The binder covered a largely hydrophobic patch of β-strands, edged by lysines, on a ribonuclease H family protein from Enterococcus faecium.

Target sequence: MIVWLCTDASFREKSHVCGIGCQVLVGGKQYQWSTYEKDVYTSQQAETLALYYGIKRVMNEFGAKDTVLVIKSDNNSLVWRINELIDDVDLPLTNLEQRIILMMRKFKMCGLAWHARENNRCADNLARQGIQKYFKDQNKKRA

Starting binder, a nanobody (VHH): DVQLVESGGGLVQPGGSLRLSCAASESIDDLDDLAWYRQGPGEQRELVAVIFDEGLRLYADSVKGRFTISRDNAKNMVYLLMSNLRPEDTAVYYCNRIDDDPWGQGTQVTVSS

Co-folded model of the target and the binder:
Amino acid sequence: MIVWLCTDASFREKSHVCGIGCQVLVGGKQYQWSTYEKDVYTSQQAETLALYYGIKRVMNEFGAKDTVLVIKSDNNSLVWRINELIDDVDLPLTNLEQRIILMMRKFKMCGLAWHARENNRCADNLARQGIQKYFKDQNKKRA
Amino acid sequence: DVQLVESGGGLVQPGGSLRLSCAASESIDDLDDLAWYRQGPGEQRELVAVIFDEGLRLYADSVKGRFTISRDNAKNMVYLLMSNLRPEDTAVYYCNRIDDDPWGQGTQVTVSS
Repeated sequence: MIVWLCTDASFREKSHVCGIGCQVLVGGKQYQWSTYEKDVYTSQQAETLALYYGIKRVMNEFGAKDTVLVIKSDNNSLVWRINELIDDVDLPLTNLEQRIILMMRKFKMCGLAWHARENNRCADNLARQGIQKYFKDQNKKRA
Repeated sequence: DVQLVESGGGLVQPGGSLRLSCAASESIDDLDDLAWYRQGPGEQRELVAVIFDEGLRLYADSVKGRFTISRDNAKNMVYLLMSNLRPEDTAVYYCNRIDDDPWGQGTQVTVSS
């Protein structure tokens, strides 16, 4: 089966948190996930985390063996970096990047490509919802 | 329903090249994915290459760097350019959408010295 994944992150520098948005299309159905991650210090780290969680979620929900995974991101630097690492196994990479590459290799086929920001609005909105979820959780802790 | 008809197979020596064609009975503009599969003797049909409408191309590890999938929406055609062919590339080749029915007759590729 083909699984289409769009990812985005919403980074909050002062709070050291990112919201993570994942939109998935499978067989004419749409699935949406939103979460947050703490201890995030750069926008690049945030986007890489969104990619990681999106791929992991697809793997857990749909499996990898019989899945053709197509991943879209509006972050040119992320797309270029991950594709460079796929093509050159000798390049140094972070632990998070290594986990991404290893997961991508488990799929029947997997590709990461850029698409315009206008086409990534659902994932962006989900990433913003992840931030809202973080602040709601902080308010519950004060109660 | 779109019918897909494969052609361009033949007998070729190891290291040779061949271009397969897939003609669609109607417009492929709205098809998000088009793929080539192959089935070797006594084997299951395997996905070899896929091309998406926006131009992303994916390949099986066994054919990366040797095969190129392309599509021409204006002509309703899908192609598979095969280079540096090996005996293990011997199979009947099919074009289809991923996980779709029915299958065409396919086109035989035989790589033999």

All structures and outcomes here came from computation, not from experiment. Residues are numbered sequentially along each chain, without an antibody numbering scheme. Every swap was made in the binder, and each trial was built on and compared with the template, the best design up to that point.

## Trial 1: G55D

G55, in CDR2, had no stable contact with the target. With aspartate there, the design underperformed the starting template in silico and could not be placed reliably on the target. Contacts did not explain this, though the loop may need the backbone freedom of glycine.

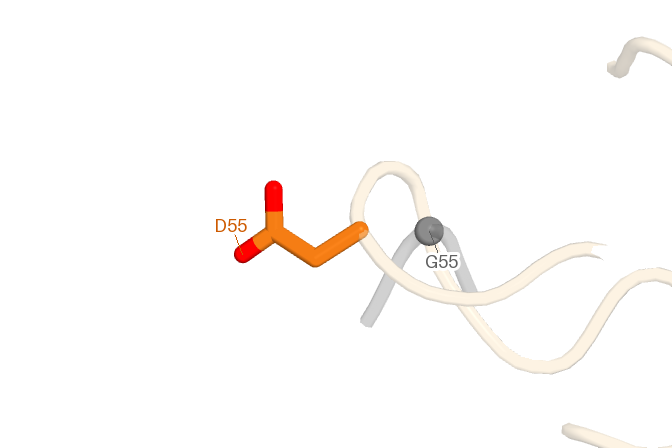
G55D overlaid on the template's pose, with the old residue gray, the new one orange and no target residue (otherwise blue) near enough to draw. Here and below, any dashes link polar atoms that lie close in one sampled model; the text follows the consensus of the predictions, so the two can differ.

## Trial 2: E54G

This swap removed a CDR2 glutamate that lay against target K72 and formed a salt bridge with it. The variant underperformed in silico. Glycine made no lasting contact, and although binder L58 gained target G111, D33 lost target I2 and L56 lost target V70. The charge pair probably helped to position the binder.

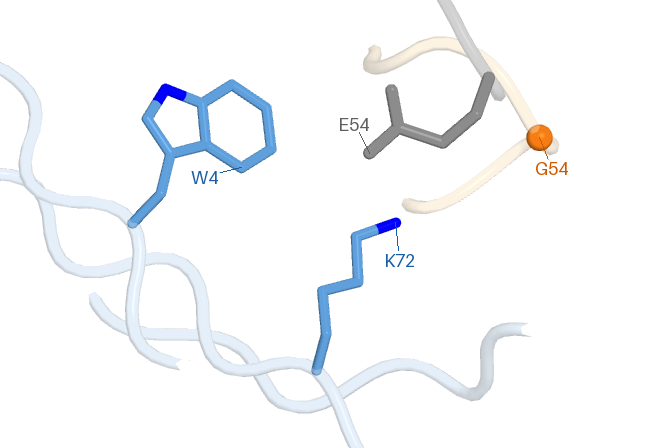
E54G with target W4 and K72.

## Trial 3: D33H, L56M, Y59M

D33 in CDR1 rested on target I2, while in CDR2, L56 met target V70 and Y59 grazed target M109. Together the swaps outperformed the template in silico, and all three were kept. H33 and M59 retained the old contacts, whereas M56 reached target G111 and A113 as well as V70. Methionine's longer, flexible chain plausibly helped, but its contribution was not isolated.

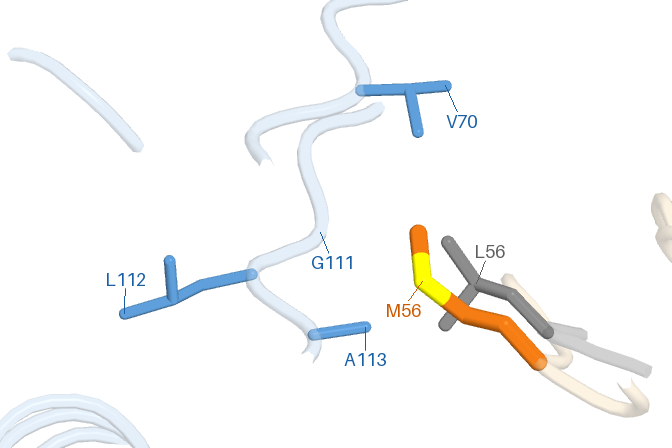
L56M with target V70, G111, L112 and A113.

## Trial 4: R57T

R57 sat in CDR2 without consistently touching the target. Threonine outperformed it in silico and joined the template. T57 made no regular contact either, so any benefit was presumably indirect, perhaps from threonine's preference for an extended backbone.

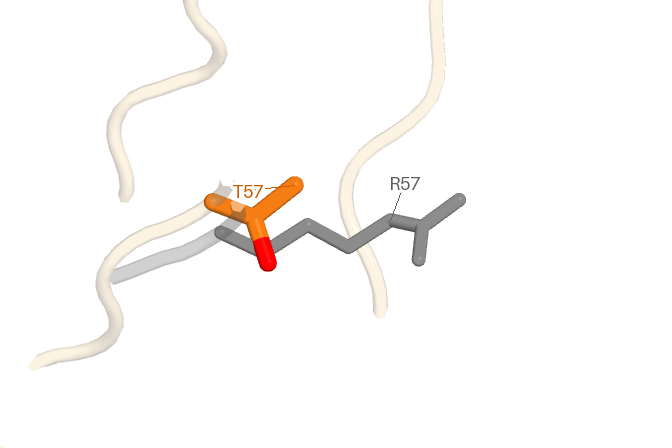
R57T, with no target residue close enough to show.

## Trial 5: M56I, L58Y

M56 spanned target V70, G111 and A113, and its CDR2 neighbour L58 leaned on target M109. In silico, the double swap underperformed by a wide margin. No dependable binding pose emerged. Branched isoleucine may have lacked reach, or tyrosine may have crowded the strands.

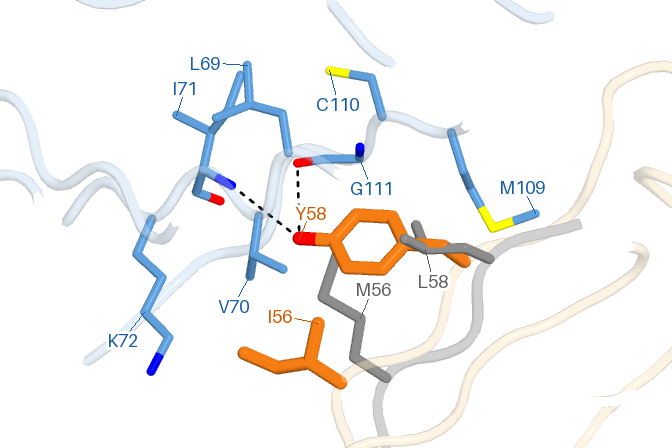
M56I and L58Y with target V70, M109, C110 and G111 among the residues drawn.

## Trial 6: L58K, I98M, D99Y

L58 contacted target M109. In CDR3, I98 covered target I2 and V68, and D99 hydrogen-bonded to the backbone of target M1. Replacing all three gave a design that greatly underperformed in silico, and its placement was uncertain. A charge on hydrophobic surface and removal of the hydrogen-bonding carboxylate were both plausible costs.

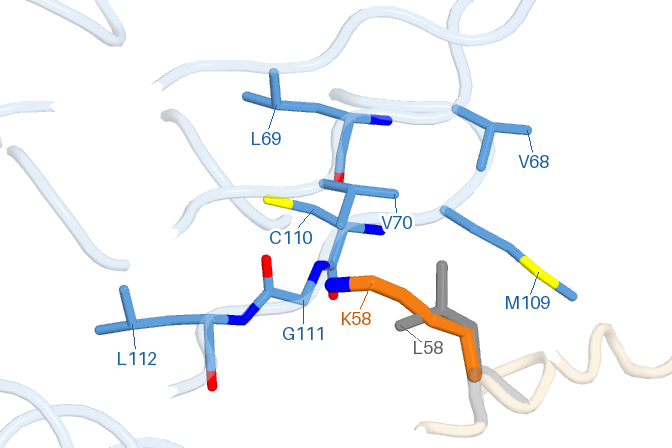
L58K overlaid on the template's pose, near target V68, V70 and M109.

## Trial 7: L58M, M59S, I98W

L58 lay on target M109, which M59 only brushed, and I98 sat against target I2 and V68. The combination underperformed heavily in silico, yielding no trustworthy pose. Tryptophan may have been too bulky for the isoleucine's place, although the other swaps could also have been responsible.

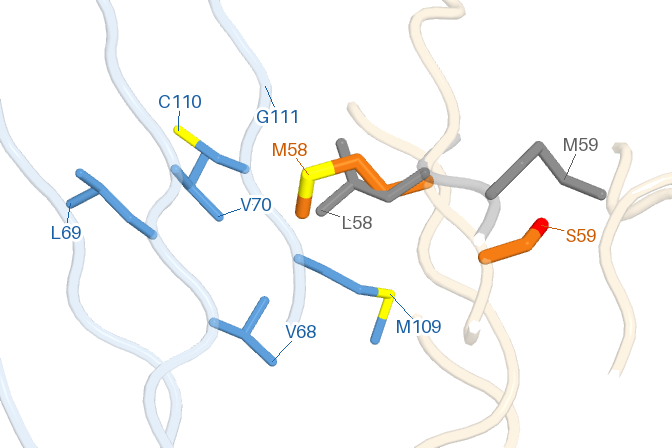
L58M and M59S with target V68 to V70 and M109 to G111.

## Trial 8: D99N

Asparagine replaced the aspartate that bonded to the backbone of target M1. The variant underperformed the template in silico. N99 merely skimmed that residue. Since the two side chains are nearly the same size, the charged carboxylate was probably the better hydrogen-bond partner.

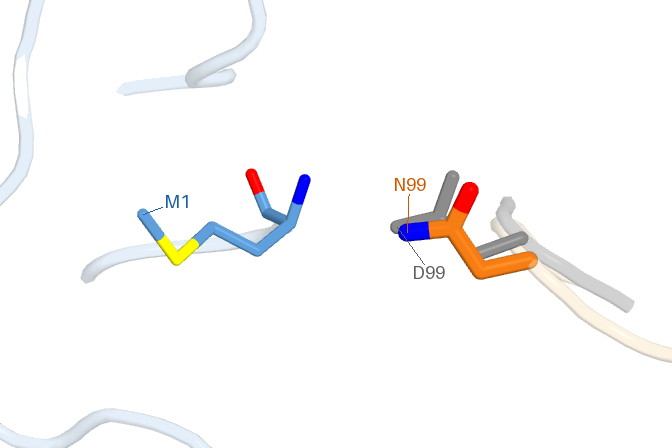
D99N with target M1.

## Trial 9: L58T, I98L

The swaps altered two hydrophobic contacts, L58 with target M109 and I98 with target I2 and V68. The resulting design underperformed severely in silico and had no well-defined position on the target. Threonine is shorter and more polar than leucine, and leucine branches differently from isoleucine, so either could have loosened the fit.

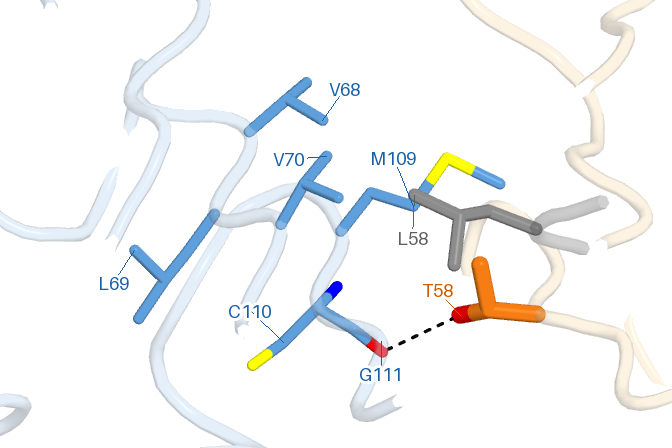
L58T with target V68 to V70 and M109 to G111.

## Trial 10: E54D, M56P, D99P

E54 paired with target K72, M56 lay across target V70, G111 and A113, and D99 bonded to target M1. This set substantially underperformed in silico. Without a reliable pose, the new contacts could not be read. The prolines may have distorted their loops, and aspartate may have fallen short of the lysine.

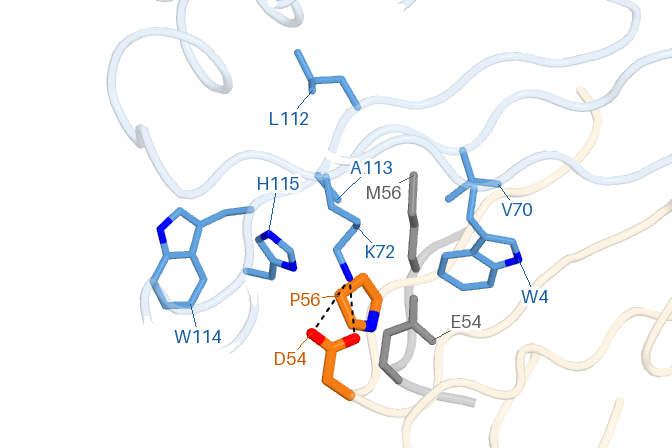
E54D and M56P near target W4, V70, K72 and A113.

## Trial 11: M56D, I98L

M56 covered target V70, G111 and A113, while I98 touched target I2 and V68. The template far outperformed this pair in silico. D56 formed a salt bridge with target K72, and binder E54 lost its own. L98 kept only target I2, and D99 lost its bond to target M1. The new salt bridge apparently just displaced an existing one while hydrophobic contact was given up.

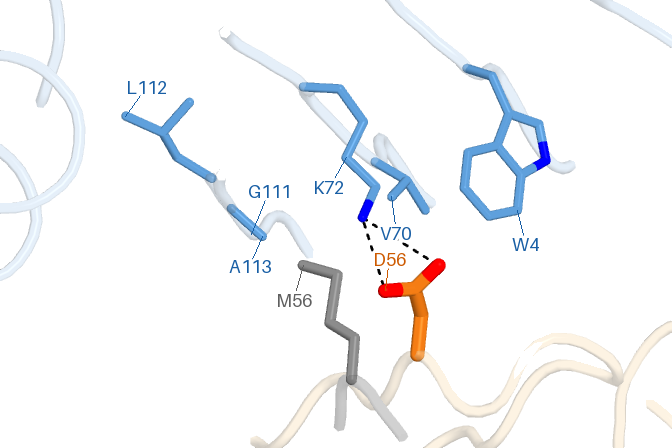
M56D with target W4, V70, K72 and G111 to A113.

## Trial 12: F52W, E54K, D99N

F52 in CDR2 pressed against target I2, W4 and V70, while E54 and D99 made polar links to target K72 and M1. In silico the triple swap underperformed sharply, leaving the pose unresolved. D99N had already been unfavorable alone. K54 probably added repulsion from target K72, and the effect of the larger ring could not be separated.

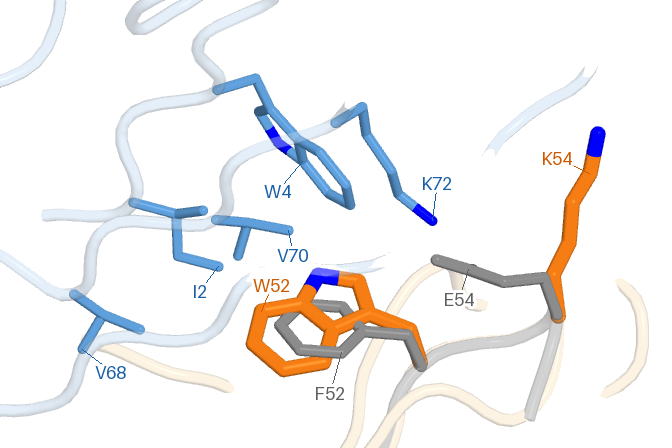
F52W and E54K overlaid on the template's pose, with target I2, W4, V68, V70 and K72.

## Trial 13: M56W, L58M, D99F

Before these swaps, M56 met target V70, G111 and A113, L58 met target M109, and D99 bonded to target M1. The variant greatly underperformed in silico. No convincing complex was modelled. Tryptophan may have been too large, and phenylalanine's side chain could not have supplied the hydrogen bond.

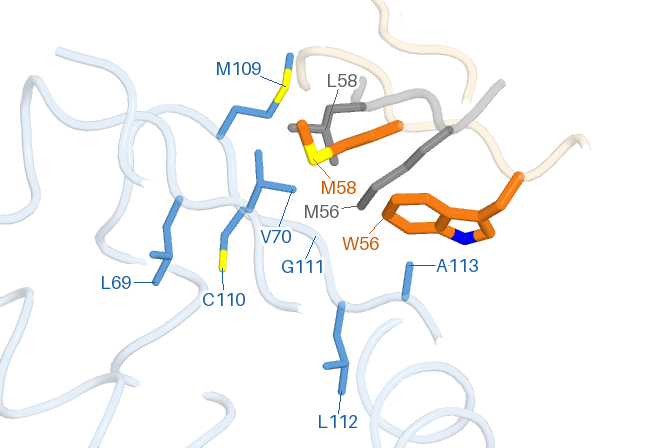
M56W and L58M with target L69, V70 and M109 to A113.

## Trial 14: M56G

Glycine removed the side chain that stretched over target V70, G111 and A113. This single swap underperformed by a large margin in silico. G56 made no persistent contact, which suggested that methionine's coverage of the strands mattered, although added loop flexibility may also have played a part.

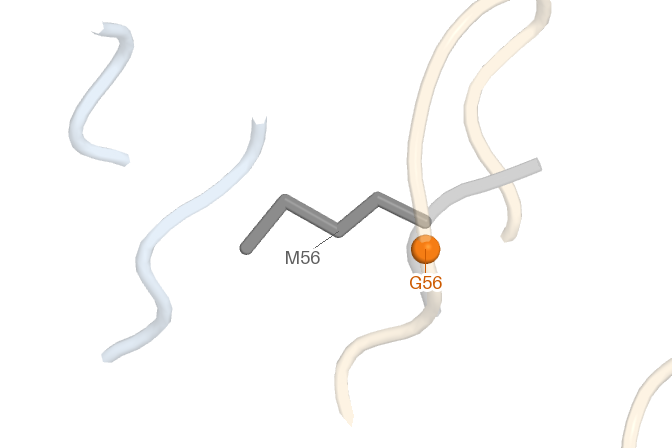
M56G, with the template overlaid on the variant's pose and no target residue near enough to draw.

## Trial 15: D30G, F52L

D30 in CDR1 had no regular partner, whereas F52 touched target I2, W4 and V70. The design carrying both swaps outperformed the template in silico and replaced it. L52 kept only target V70, which binder M56 no longer touched, but binder D32 gained target W4 and I98 gained target M1. A smaller side chain or a more flexible CDR1 may have let these residues settle closer; neither swap was tested alone.

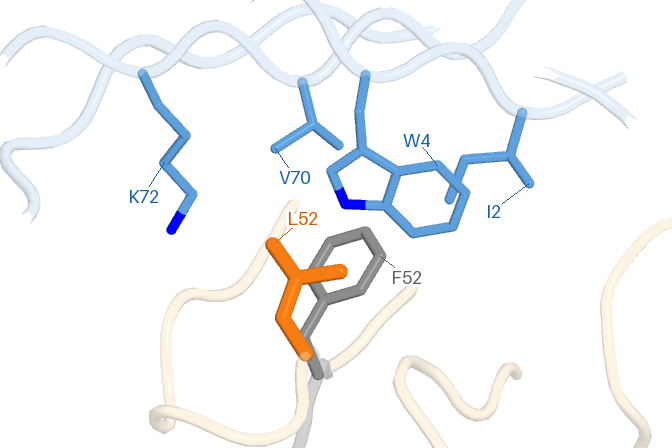
F52L with target I2, W4, V70 and K72.

## Trial 16: L52K

Lysine took the place of the leucine resting on target V70. It underperformed drastically in silico. The binder adopted a different pose, in which K52 had no stable partner. Burying a positive charge against valine, close to target K72, was probably unfavorable.

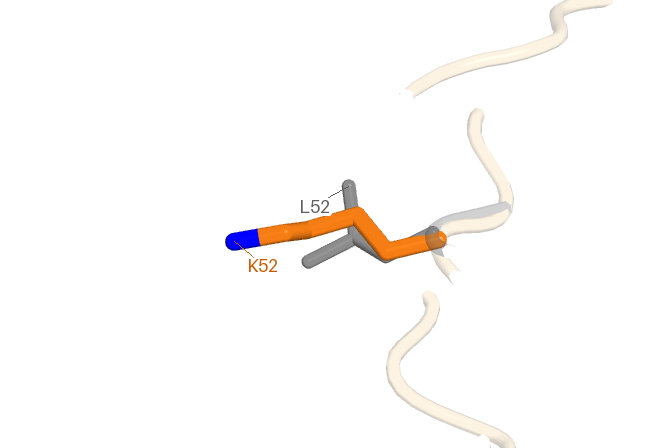
L52K, with the template overlaid on the variant's pose and no target residue near enough to draw.

## Trial 17: L58E, D99I

L58 still lay against target M109, and D99 still bonded to the backbone of target M1. Swapping both produced a design that underperformed heavily in silico and could not be positioned with confidence. Each swap likely mismatched its site, putting a charge on hydrophobic surface and a hydrocarbon at a hydrogen bond.

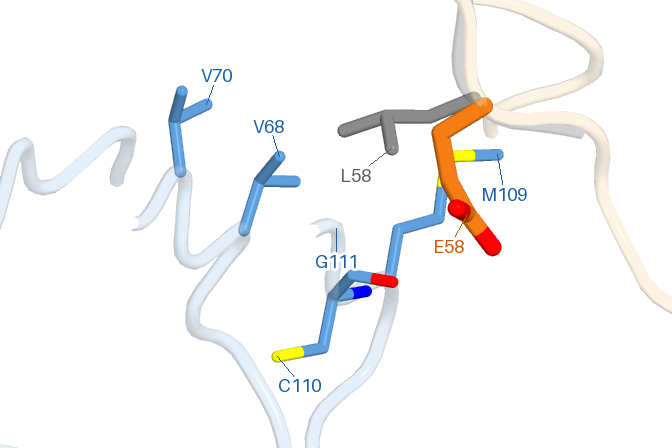
L58E overlaid on the template's pose, with target V68, V70 and M109 to G111.

## The final design and what the target favors

The best design came from trial 15 and carried D30G, D33H, F52L, L56M, R57T and Y59M. It far outperformed the starting nanobody in silico, and its interface was predicted with confidence.

Final sequence: DVQLVESGGGLVQPGGSLRLSCAASESIDGLDHLAWYRQGPGEQRELVAVILDEGMTLMADSVKGRFTISRDNAKNMVYLLMSNLRPEDTAVYYCNRIDDDPWGQGTQVTVSS

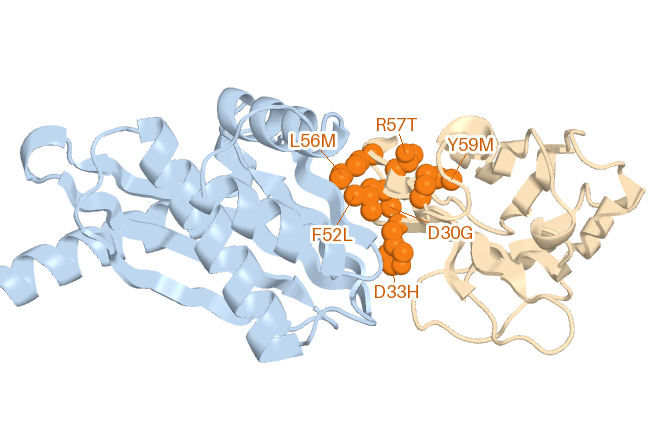
The final complex, with the target pale blue, the binder pale orange and side chains that differ from the start as orange spheres.

The predictions favored medium-sized hydrophobic side chains across the strands: L52 on target V70, M56 on target G111 to A113, L58 on target M109, and I98 on target M1, I2 and V68. Framework L47 covered target K108 and M109, while D32 and H33 met target W4 and I2, respectively. Two acidic binder residues were also preferred, E54 for its salt bridge to target K72 and D99 for its hydrogen bond to the backbone of target M1.

The predictions disfavored losing either acid, replacing G55 with aspartate, removing the side chain at 56 or placing lysine at 52. Every variant that changed L58 or I98 underperformed greatly, but each carried several swaps, so keeping leucine and isoleucine there is a sensible default rather than a demonstrated requirement.